Q: What is the target?

A: It is a bacterial protein containing a flavodoxin domain. The site combines a largely hydrophobic helical stretch, from F125 to V134, with loops bearing T10, H11, K35 and H55 through Q60.

Q: Here is the target sequence: MKTLITYCTTHGCTEKTATELKQFLGGEVLLINLKKEAVNDLSSFDRIIVGGSIHAGQIQKKVKEFCNDHLETLKNKELGLFICCMEEGEKAEIQLHDAFPEGLLLSAKATACLGGEFDFNKMNFFQKLIVKKVSKVENSVSHLNHDAIKRFSQQMNQIFNPFMFFV

And here is the starting binder: GEAARAAGRKRAAEIERQGKEVIRQHQEDGLPRAEAERRFDSLLNQLIALYRNGLITQEEEADVFEALMDAA

Computed backbone of the complex, before any changes:
Amino acid sequence: MKTLITYCTTHGCTEKTATELKQFLGGEVLLINLKKEAVNDLSSFDRIIVGGSIHAGQIQKKVKEFCNDHLETLKNKELGLFICCMEEGEKAEIQLHDAFPEGLLLSAKATACLGGEFDFNKMNFFQKLIVKKVSKVENSVSHLNHDAIKRFSQQMNQIFNPFMFFV
Amino acid sequence: GEAARAAGRKRAAEIERQGKEVIRQHQEDGLPRAEAERRFDSLLNQLIALYRNGLITQEEEADVFEALMDAA
């Protein structure tokens, strides 16, 4: 199984999340940060996981562009979708649904909201001002949901449906 | 209306340009941190006001925040 995990982060939780997912998934896993690299050829991957962070209610533009540029290819892969966000519950689910094209949401094997994190120690004062305006967060915070990361990985690894034996 | 939305988008693009210039002036031209912070904060507040007043969409606002985040 050859897996691509694409994510998009400058200073956020999405890289940590992608690294943790890699540990649970098994097989060959390639991590690509869409802020740093383009991915032009998806044909060699059996499984693709697309993740991004929510800023000002929106997933990052690079993630949107990647999804739109590869829409039909992604629909034909074993697909996972995730967001990192500071919202919880129903609000997080709304942000997840708004972040990705409906066609990808419908075809995805698993979707998840995996929590959020801001580390102000990695930011200059311009970046801190932006984050404080956008997220109403005054200090560094981590709300990464490690149980959700594990459950998402288990859903992506699921290959057996015992119901098949009764039909 | 359509004219107000077009003016909002034009103003958002100008805020982005001005925000990048404040960053450059601080990093390259010695603009003191306190002045850079005041100008940048004012520009961010103006952008938020464009969104709150319906002159730009949430997506248009987020695009400017992301561009400034990347430039900083």
């Amino acid at each position: 199984m050859k897996t691509l995990i694409t994510y998009c982060t400058t200073h956020g939780c999405t890289e940590k999340t992608a690294t943790e997912l890699k540990q649970f998934l098994g097989g060959e896993v390639l991590l690509i940060n869409l802020k740093k690299e383009a991915v032009n050829d998806l044909s060699s991957f059996d499984r693709i996981i697309v993740g991004g962070s929510i800023h000002a209610g929106q997933i990052q533009k690079k993630v949107k562009e990647f999804c739109n540029d590869h829409l039909e290819t992604l629909k034909n892969k074993e697909l996972g979708l995730f967001i990192c966000c500071m919202e919880e519950g129903e609000k997080a689910e709304i942000q997840l649904h708004d972040a990705f094209p409906e066609g990808l949401l419908l075809s995805a094997k698993a979707t998840a909201c995996l929590g959020g994190e801001f580390d102000f120690n990695k930011m200059n004062f311009f970046q801190k001002l932006i984050v404080k305006k956008v997220s109403k967060v005054e200090n560094s915070v981590s709300h990464l949901n490690h149980d959700a990361i594990k459950r998402f990985s288990q859903q992506m690894n699921q290959i057996f449906n015992p119901f098949m034996f009764f039909v | 209306g359509e004219a107000a939305r077009a003016a909002g988008r034009k103003r958002a693009a100008e805020i982005e340009r001005q925000g990048k210039e404040v960053i450059r002036q601080h990093q390259e031209d010695g603009l003191p941190r306190a002045e850079a912070e005041r100008r940048f904060d004012s520009l961010l507040n103006q952008l938020i006001a464009l969104y709150r007043n319906g002159l730009i969409t949430q997506e248009e606002e987020a695009d400017v925040f992301e561009a400034l985040m990347d430039a900083a």

How are variants judged?

A: All structures and binding effects here are predicted by computer, not measured at the bench. Each variant is compared with the parent, the best binder so far, and its mutations carry forward only if it comes out ahead.

Q: What does Q58L+A72V do?

A: Predicted affinity falls. Binder Q58, in helix 3, hydrogen-bonds to the target's Q58 and A56 backbone, which leucine's side chain cannot do. At the binder's tail, V72 touches target N124 but loses the backbone hydrogen bond to it. Binder E66 also loses its salt bridge to target K35, so weaker polar pairing may be responsible.

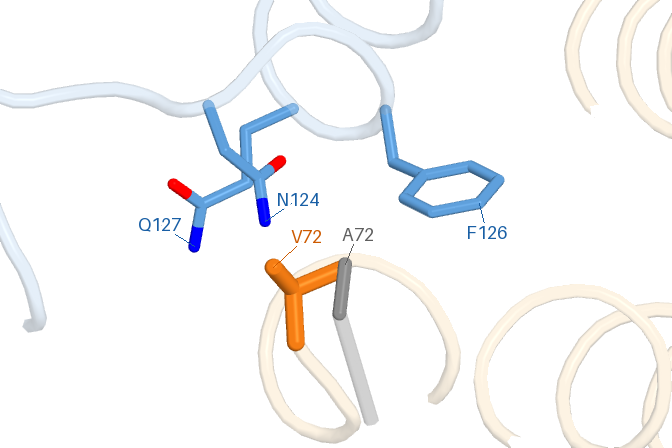
A72V beside target N124, F126 and Q127, with the old side chain gray, the new one orange and target residues blue. Throughout, dashed lines are the polar contacts of just the one model drawn; the text counts only contacts that most of the models share.

Q: And F40M+D70E+A72E?

A: The prediction is essentially unchanged, so the parent stays. In helix 2, M40 keeps target F126 and L129 but loses I130. E70 preserves the salt bridge to target K35, while E72 makes no lasting contact. These losses seem tolerable together.

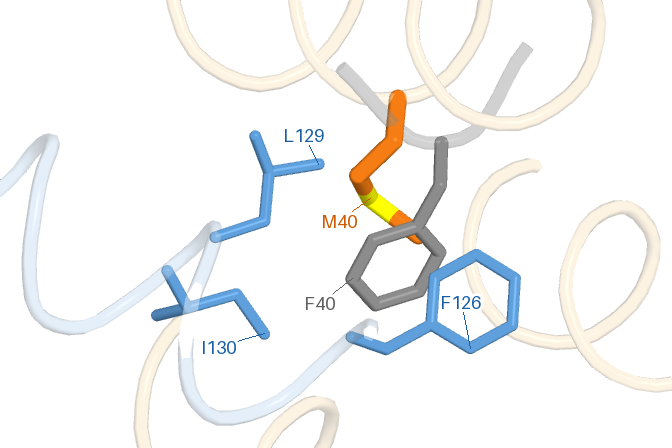
F40M with target F126, L129 and I130.

Q: What about E61Q+M69S, both in helix 3?

A: This variant comes out ahead in the prediction and becomes the parent. Binder position 61 only grazes target A56, before and after. S69 keeps a backbone hydrogen bond to target Q127 but gives up methionine's packing against M123, Q127, I130 and V131. The contacts do not explain the gain.

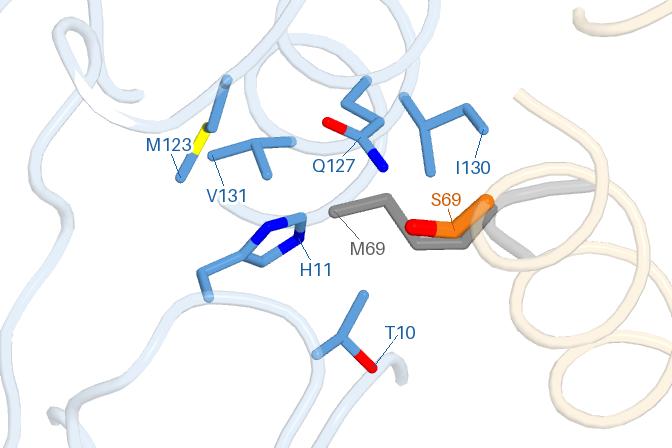
M69S near target M123, Q127, I130 and V131.

Q: How does I23M+Q58Y fare?

A: It is much less likely to bind, by the model. M23, in helix 1, touches target F126 as isoleucine does. Y58 trades a hydrogen bond with target Q58 for one with the A56 backbone. The binder's E59 salt bridge to target K64 and S69 bond to Q127 disappear, perhaps because the bulky ring shifts helix 3.

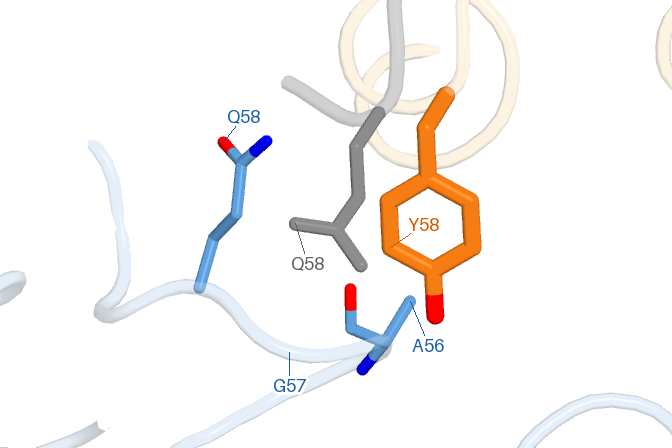
Q58Y beside target A56, G57 and Q58.

Q: What happens with E14R+N45D+Q58S?

A: Predicted affinity holds about level, and the parent stays. Binder position 14 remains off the interface. D45 turns a hydrogen bond with target K133 into a salt bridge, and the smaller S58 still hydrogen-bonds to target Q58. The added charge pair brings no evident benefit in this combination.

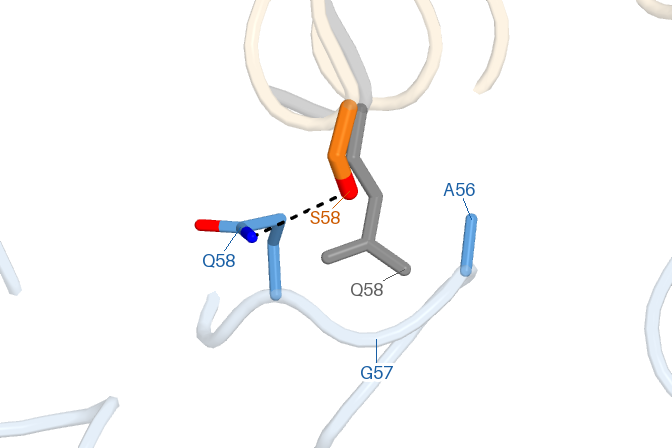
Q58S beside target A56, G57 and Q58.

Q: And D63E+F65M?

A: The pair underperforms in silico. Binder position 63 loses only a glancing contact with target K61. In helix 3, F65 spans target A56, I130 and V134, whereas M65 reaches just the latter two. A broad ring may bridge the target's loop and helix better than a flexible chain.

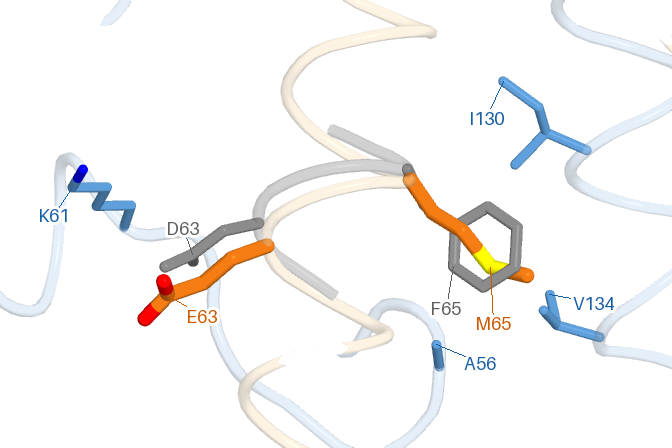
F65M and D63E with target A56, K61, I130 and V134.

Q: What does H26Y+Q61Y+F65Y do?

A: Predicted affinity rises, and all three mutations carry forward. Y26, in helix 1, adds target F125 to its contact with F126. Y61 lies against target A56 and V134, where glutamine hardly engages. Y65 keeps phenylalanine's contacts and adds hydrogen bonds to target H11 and H55, suiting a spot where hydrophobic and polar surfaces meet. Each plausibly helps, but none is tested alone.

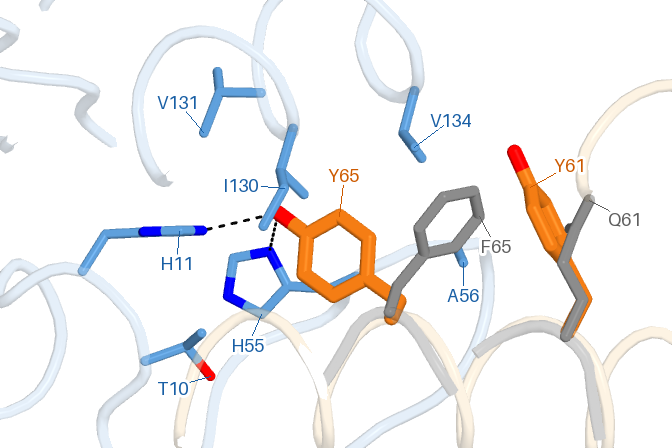
F65Y and Q61Y with target H11, H55, A56, I130 and V134.

Q: How about L44W+Q58E?

A: It comes out behind in the prediction. L44, in helix 2, rests against target L129, I130 and K133. Tryptophan exchanges L129 for V134, which binder Y61 stops touching, suggesting that the rings compete for space. E58 gains a hydrogen bond to target Q58, apparently without making up the difference.

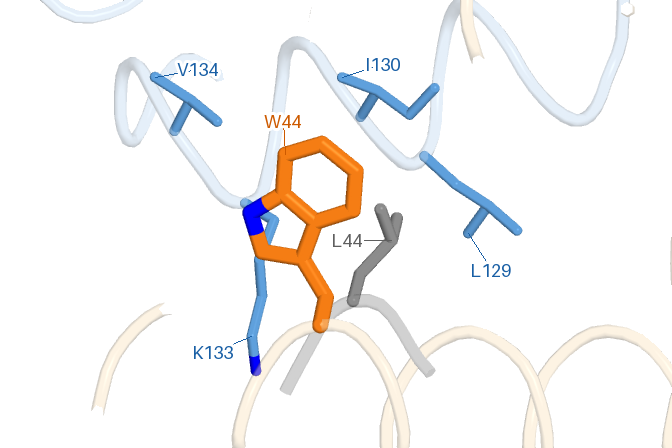
L44W with target L129, I130, K133 and V134.

Q: And R33P+Q58K?

A: By the model, this variant is less likely to bind. Binder R33 lies along target F125, which proline scarcely reaches, and binder Y26 loses that ring too. Proline may also disturb helix 2. K58 adds contact with target Q58, but no hydrogen bond.

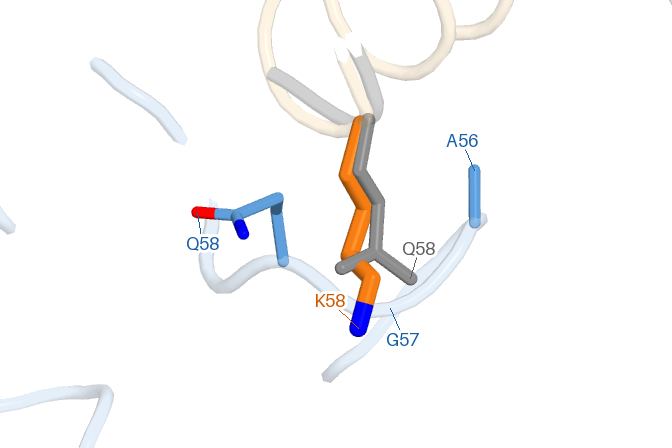
Q58K beside target A56, G57 and Q58.

Q: What comes of Q58S+A62S?

A: It outperforms the parent in silico and replaces it. S58 trades contact with target G57 for a hydrogen bond to target Q58. S62 keeps alanine's contact with that glutamine and adds a hydrogen bond to the target's H55 backbone, while binder Y65 now nestles against target H11. Small hydroxyl side chains seem to suit this loop. Q58S also appears in an earlier neutral variant, which points toward A62S without isolating it.

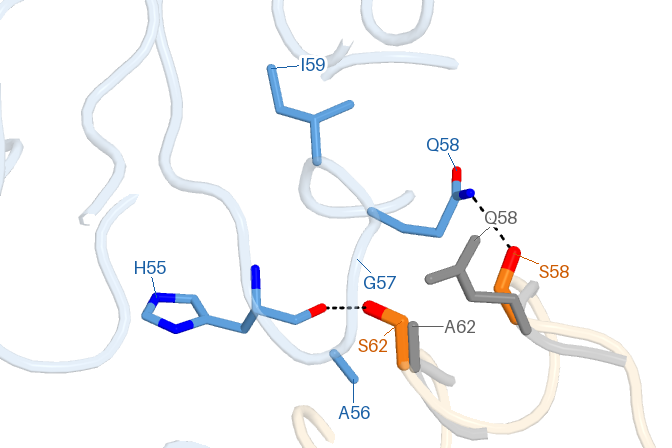
A62S and Q58S along the target loop from H55 to I59.

Q: What about I23E+D70F?

A: Predicted affinity drops. E23 still touches target F126 but places a charge beside a hydrophobic ring. F70 touches target K35 without aspartate's salt bridge, and binder E66 loses its bridge to that lysine as well. Either mismatch could be costly.

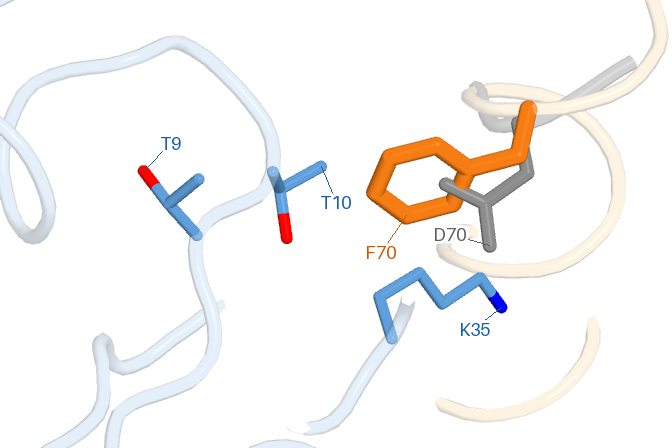
D70F near target T9, T10 and K35.

Q: And A36L+D70N?

A: This variant falls behind in the prediction. Binder A36, in helix 2, touches target F126, but the larger leucine fails to hold that contact, and binder R33 loses target F125. N70 reduces the salt bridge with target K35 to a hydrogen bond. Poorer fit and the missing charge may both contribute.

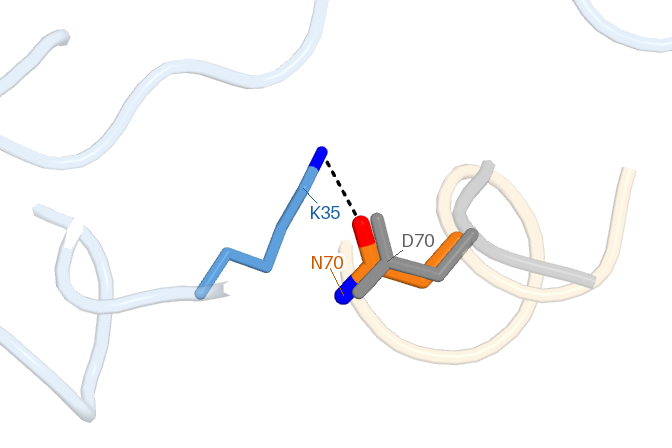
D70N beside target K35.

Q: How does I23L+L44Q do?

A: It underperforms badly in silico. L23 retains target F126, though neighboring binder V22 loses it. Q44 keeps target I130 and K133 but loses L129, and its polar amide is probably a poor match for this oily patch.

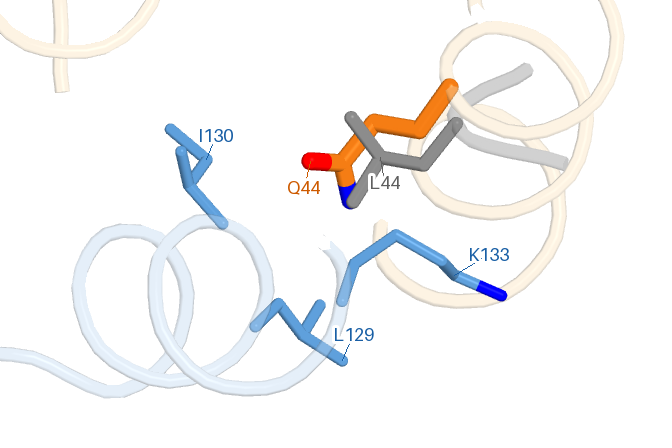
L44Q with target L129, I130 and K133.

Q: What does L44V+S62V do?

A: Predicted affinity falls sharply. The shorter V44 no longer reaches target I130. V62 touches target H55 and Q58 but has no hydroxyl for the H55 backbone, and binder Y65 loses its packing against target H11 and A56. Both helices 2 and 3 appear less well seated.

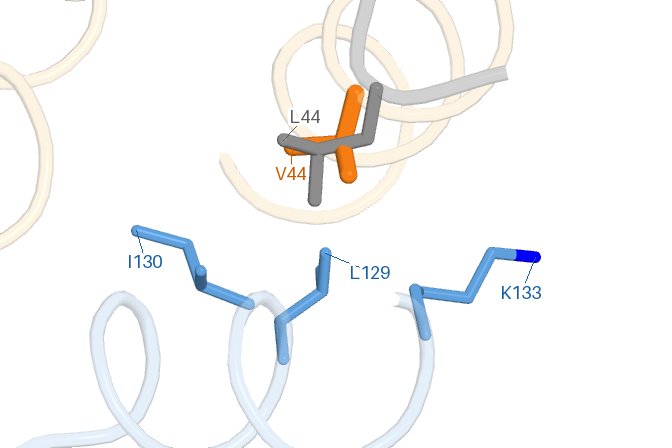
L44V with target L129, I130 and K133.

Q: And L44P+N45Q+Y65F?

A: The model makes it far less likely to bind. P44 loses target L129 and may distort helix 2. Q45 still hydrogen-bonds to target K133, now through the lysine's backbone. F65 lacks the hydroxyl that bonds to target H11 and H55, and binder S62 loses its H55 bond too. The cost cannot be pinned on one mutation.

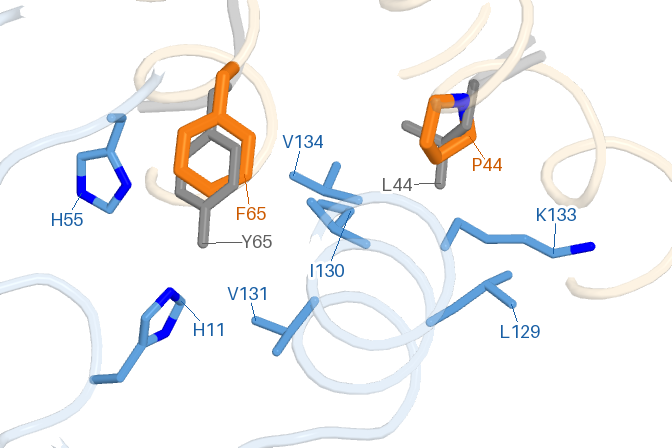
Y65F and L44P with target H11, H55, L129, I130, K133 and V134.

Q: What happens with A36D+F40Q+L44I?

A: It comes out far behind in the prediction. I44 keeps all of leucine's target partners. Q40 loses target I130, and both it and D36 put polar groups against target F126. Burying those groups is a plausible cause, since methionine at 40 also loses I130 in a variant that holds level.

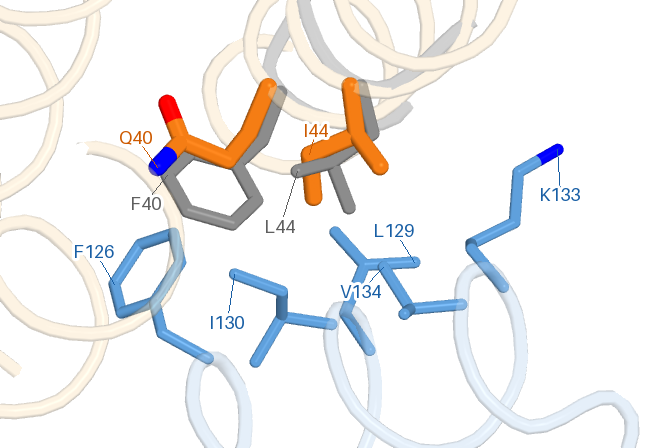
L44I and F40Q with target F126, L129, I130, K133 and V134.

Q: How about I23D+E66D?

A: There is a large fall in predicted affinity. D23 sets a charge against target F126. In helix 3, E66 hydrogen-bonds to target T10, touches Q60 and forms a salt bridge with K35. Aspartate has the same charge but seems too short, keeping only faint contacts. Binder Y65 also loses its bond to target H11.

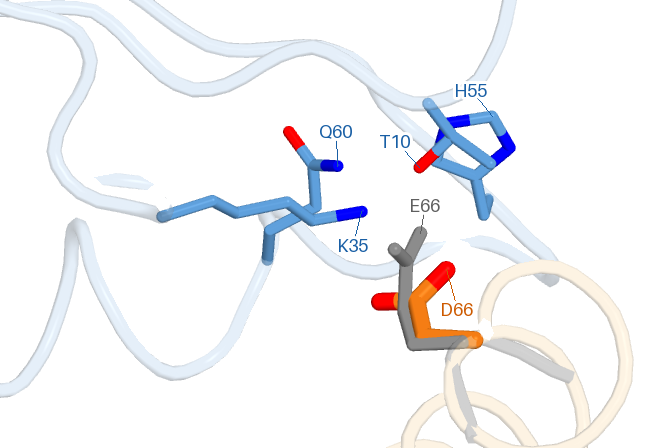
E66D with target T10, K35, H55 and Q60.

Q: And I48K+S58M?

A: In silico, it underperforms by a wide margin. I48, in helix 2, leans on target K133, whereas K48 hardly meets it, possibly through charge repulsion. M58 touches target G57 and Q58 but forfeits serine's hydrogen bond. The binder's Y61 loses target V134, and its Y65 loses H11.

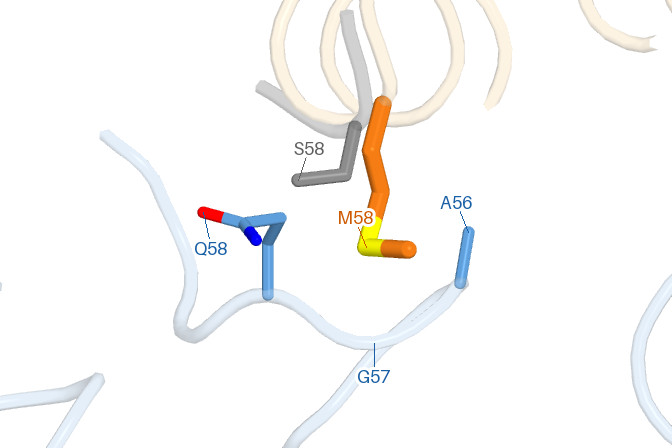
S58M beside target A56, G57 and Q58.

Q: Which design is best overall?

A: The one carrying H26Y+Q58S+E61Y+A62S+F65Y+M69S relative to the start. It is far more likely to bind than the starting design, by the model, and its interface is predicted with confidence.

Its sequence is: GEAARAAGRKRAAEIERQGKEVIRQYQEDGLPRAEAERRFDSLLNQLIALYRNGLITSEEYSDVYEALSDAA

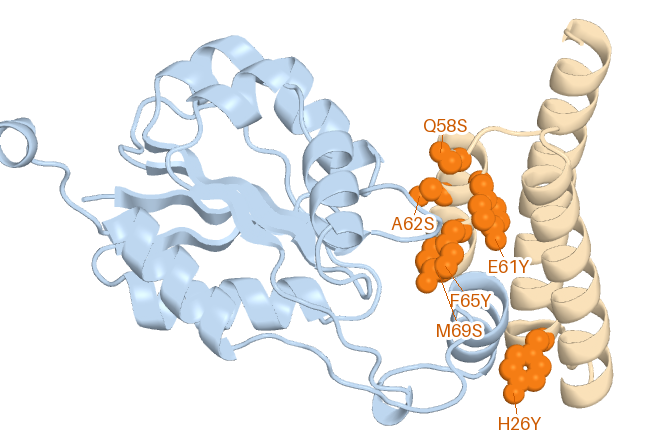
The final complex, with the target pale blue, the binder pale orange and side chains that differ from the start as orange spheres.

Q: What does this target want from a binder?

A: The predictions favor hydrophobic cover for the target's F125, F126, L129 and I130, supplied by binder V22, I23, Y26, a small A36, F40 and L44. Binder R33 flanks target F125, while D41, N45 and I48 surround target K133.

In helix 3, they favor tyrosines at 61 and 65 bridging target A56 and V134, with the Y65 hydroxyl reaching H11 and H55. Serines at 58 and 62 hydrogen-bond to the target's H55–Q58 loop, and acidic E66 and D70 pair with target K35, with glutamate's length apparently needed at 66.

Because the mutations come in groups, each preference is an inference. Still, the predictions argue against polar or charged groups facing target F126, replacing binder L44, large substitutes at 58, prolines in helix 2, a positive charge at 48, and losing the acid at 70.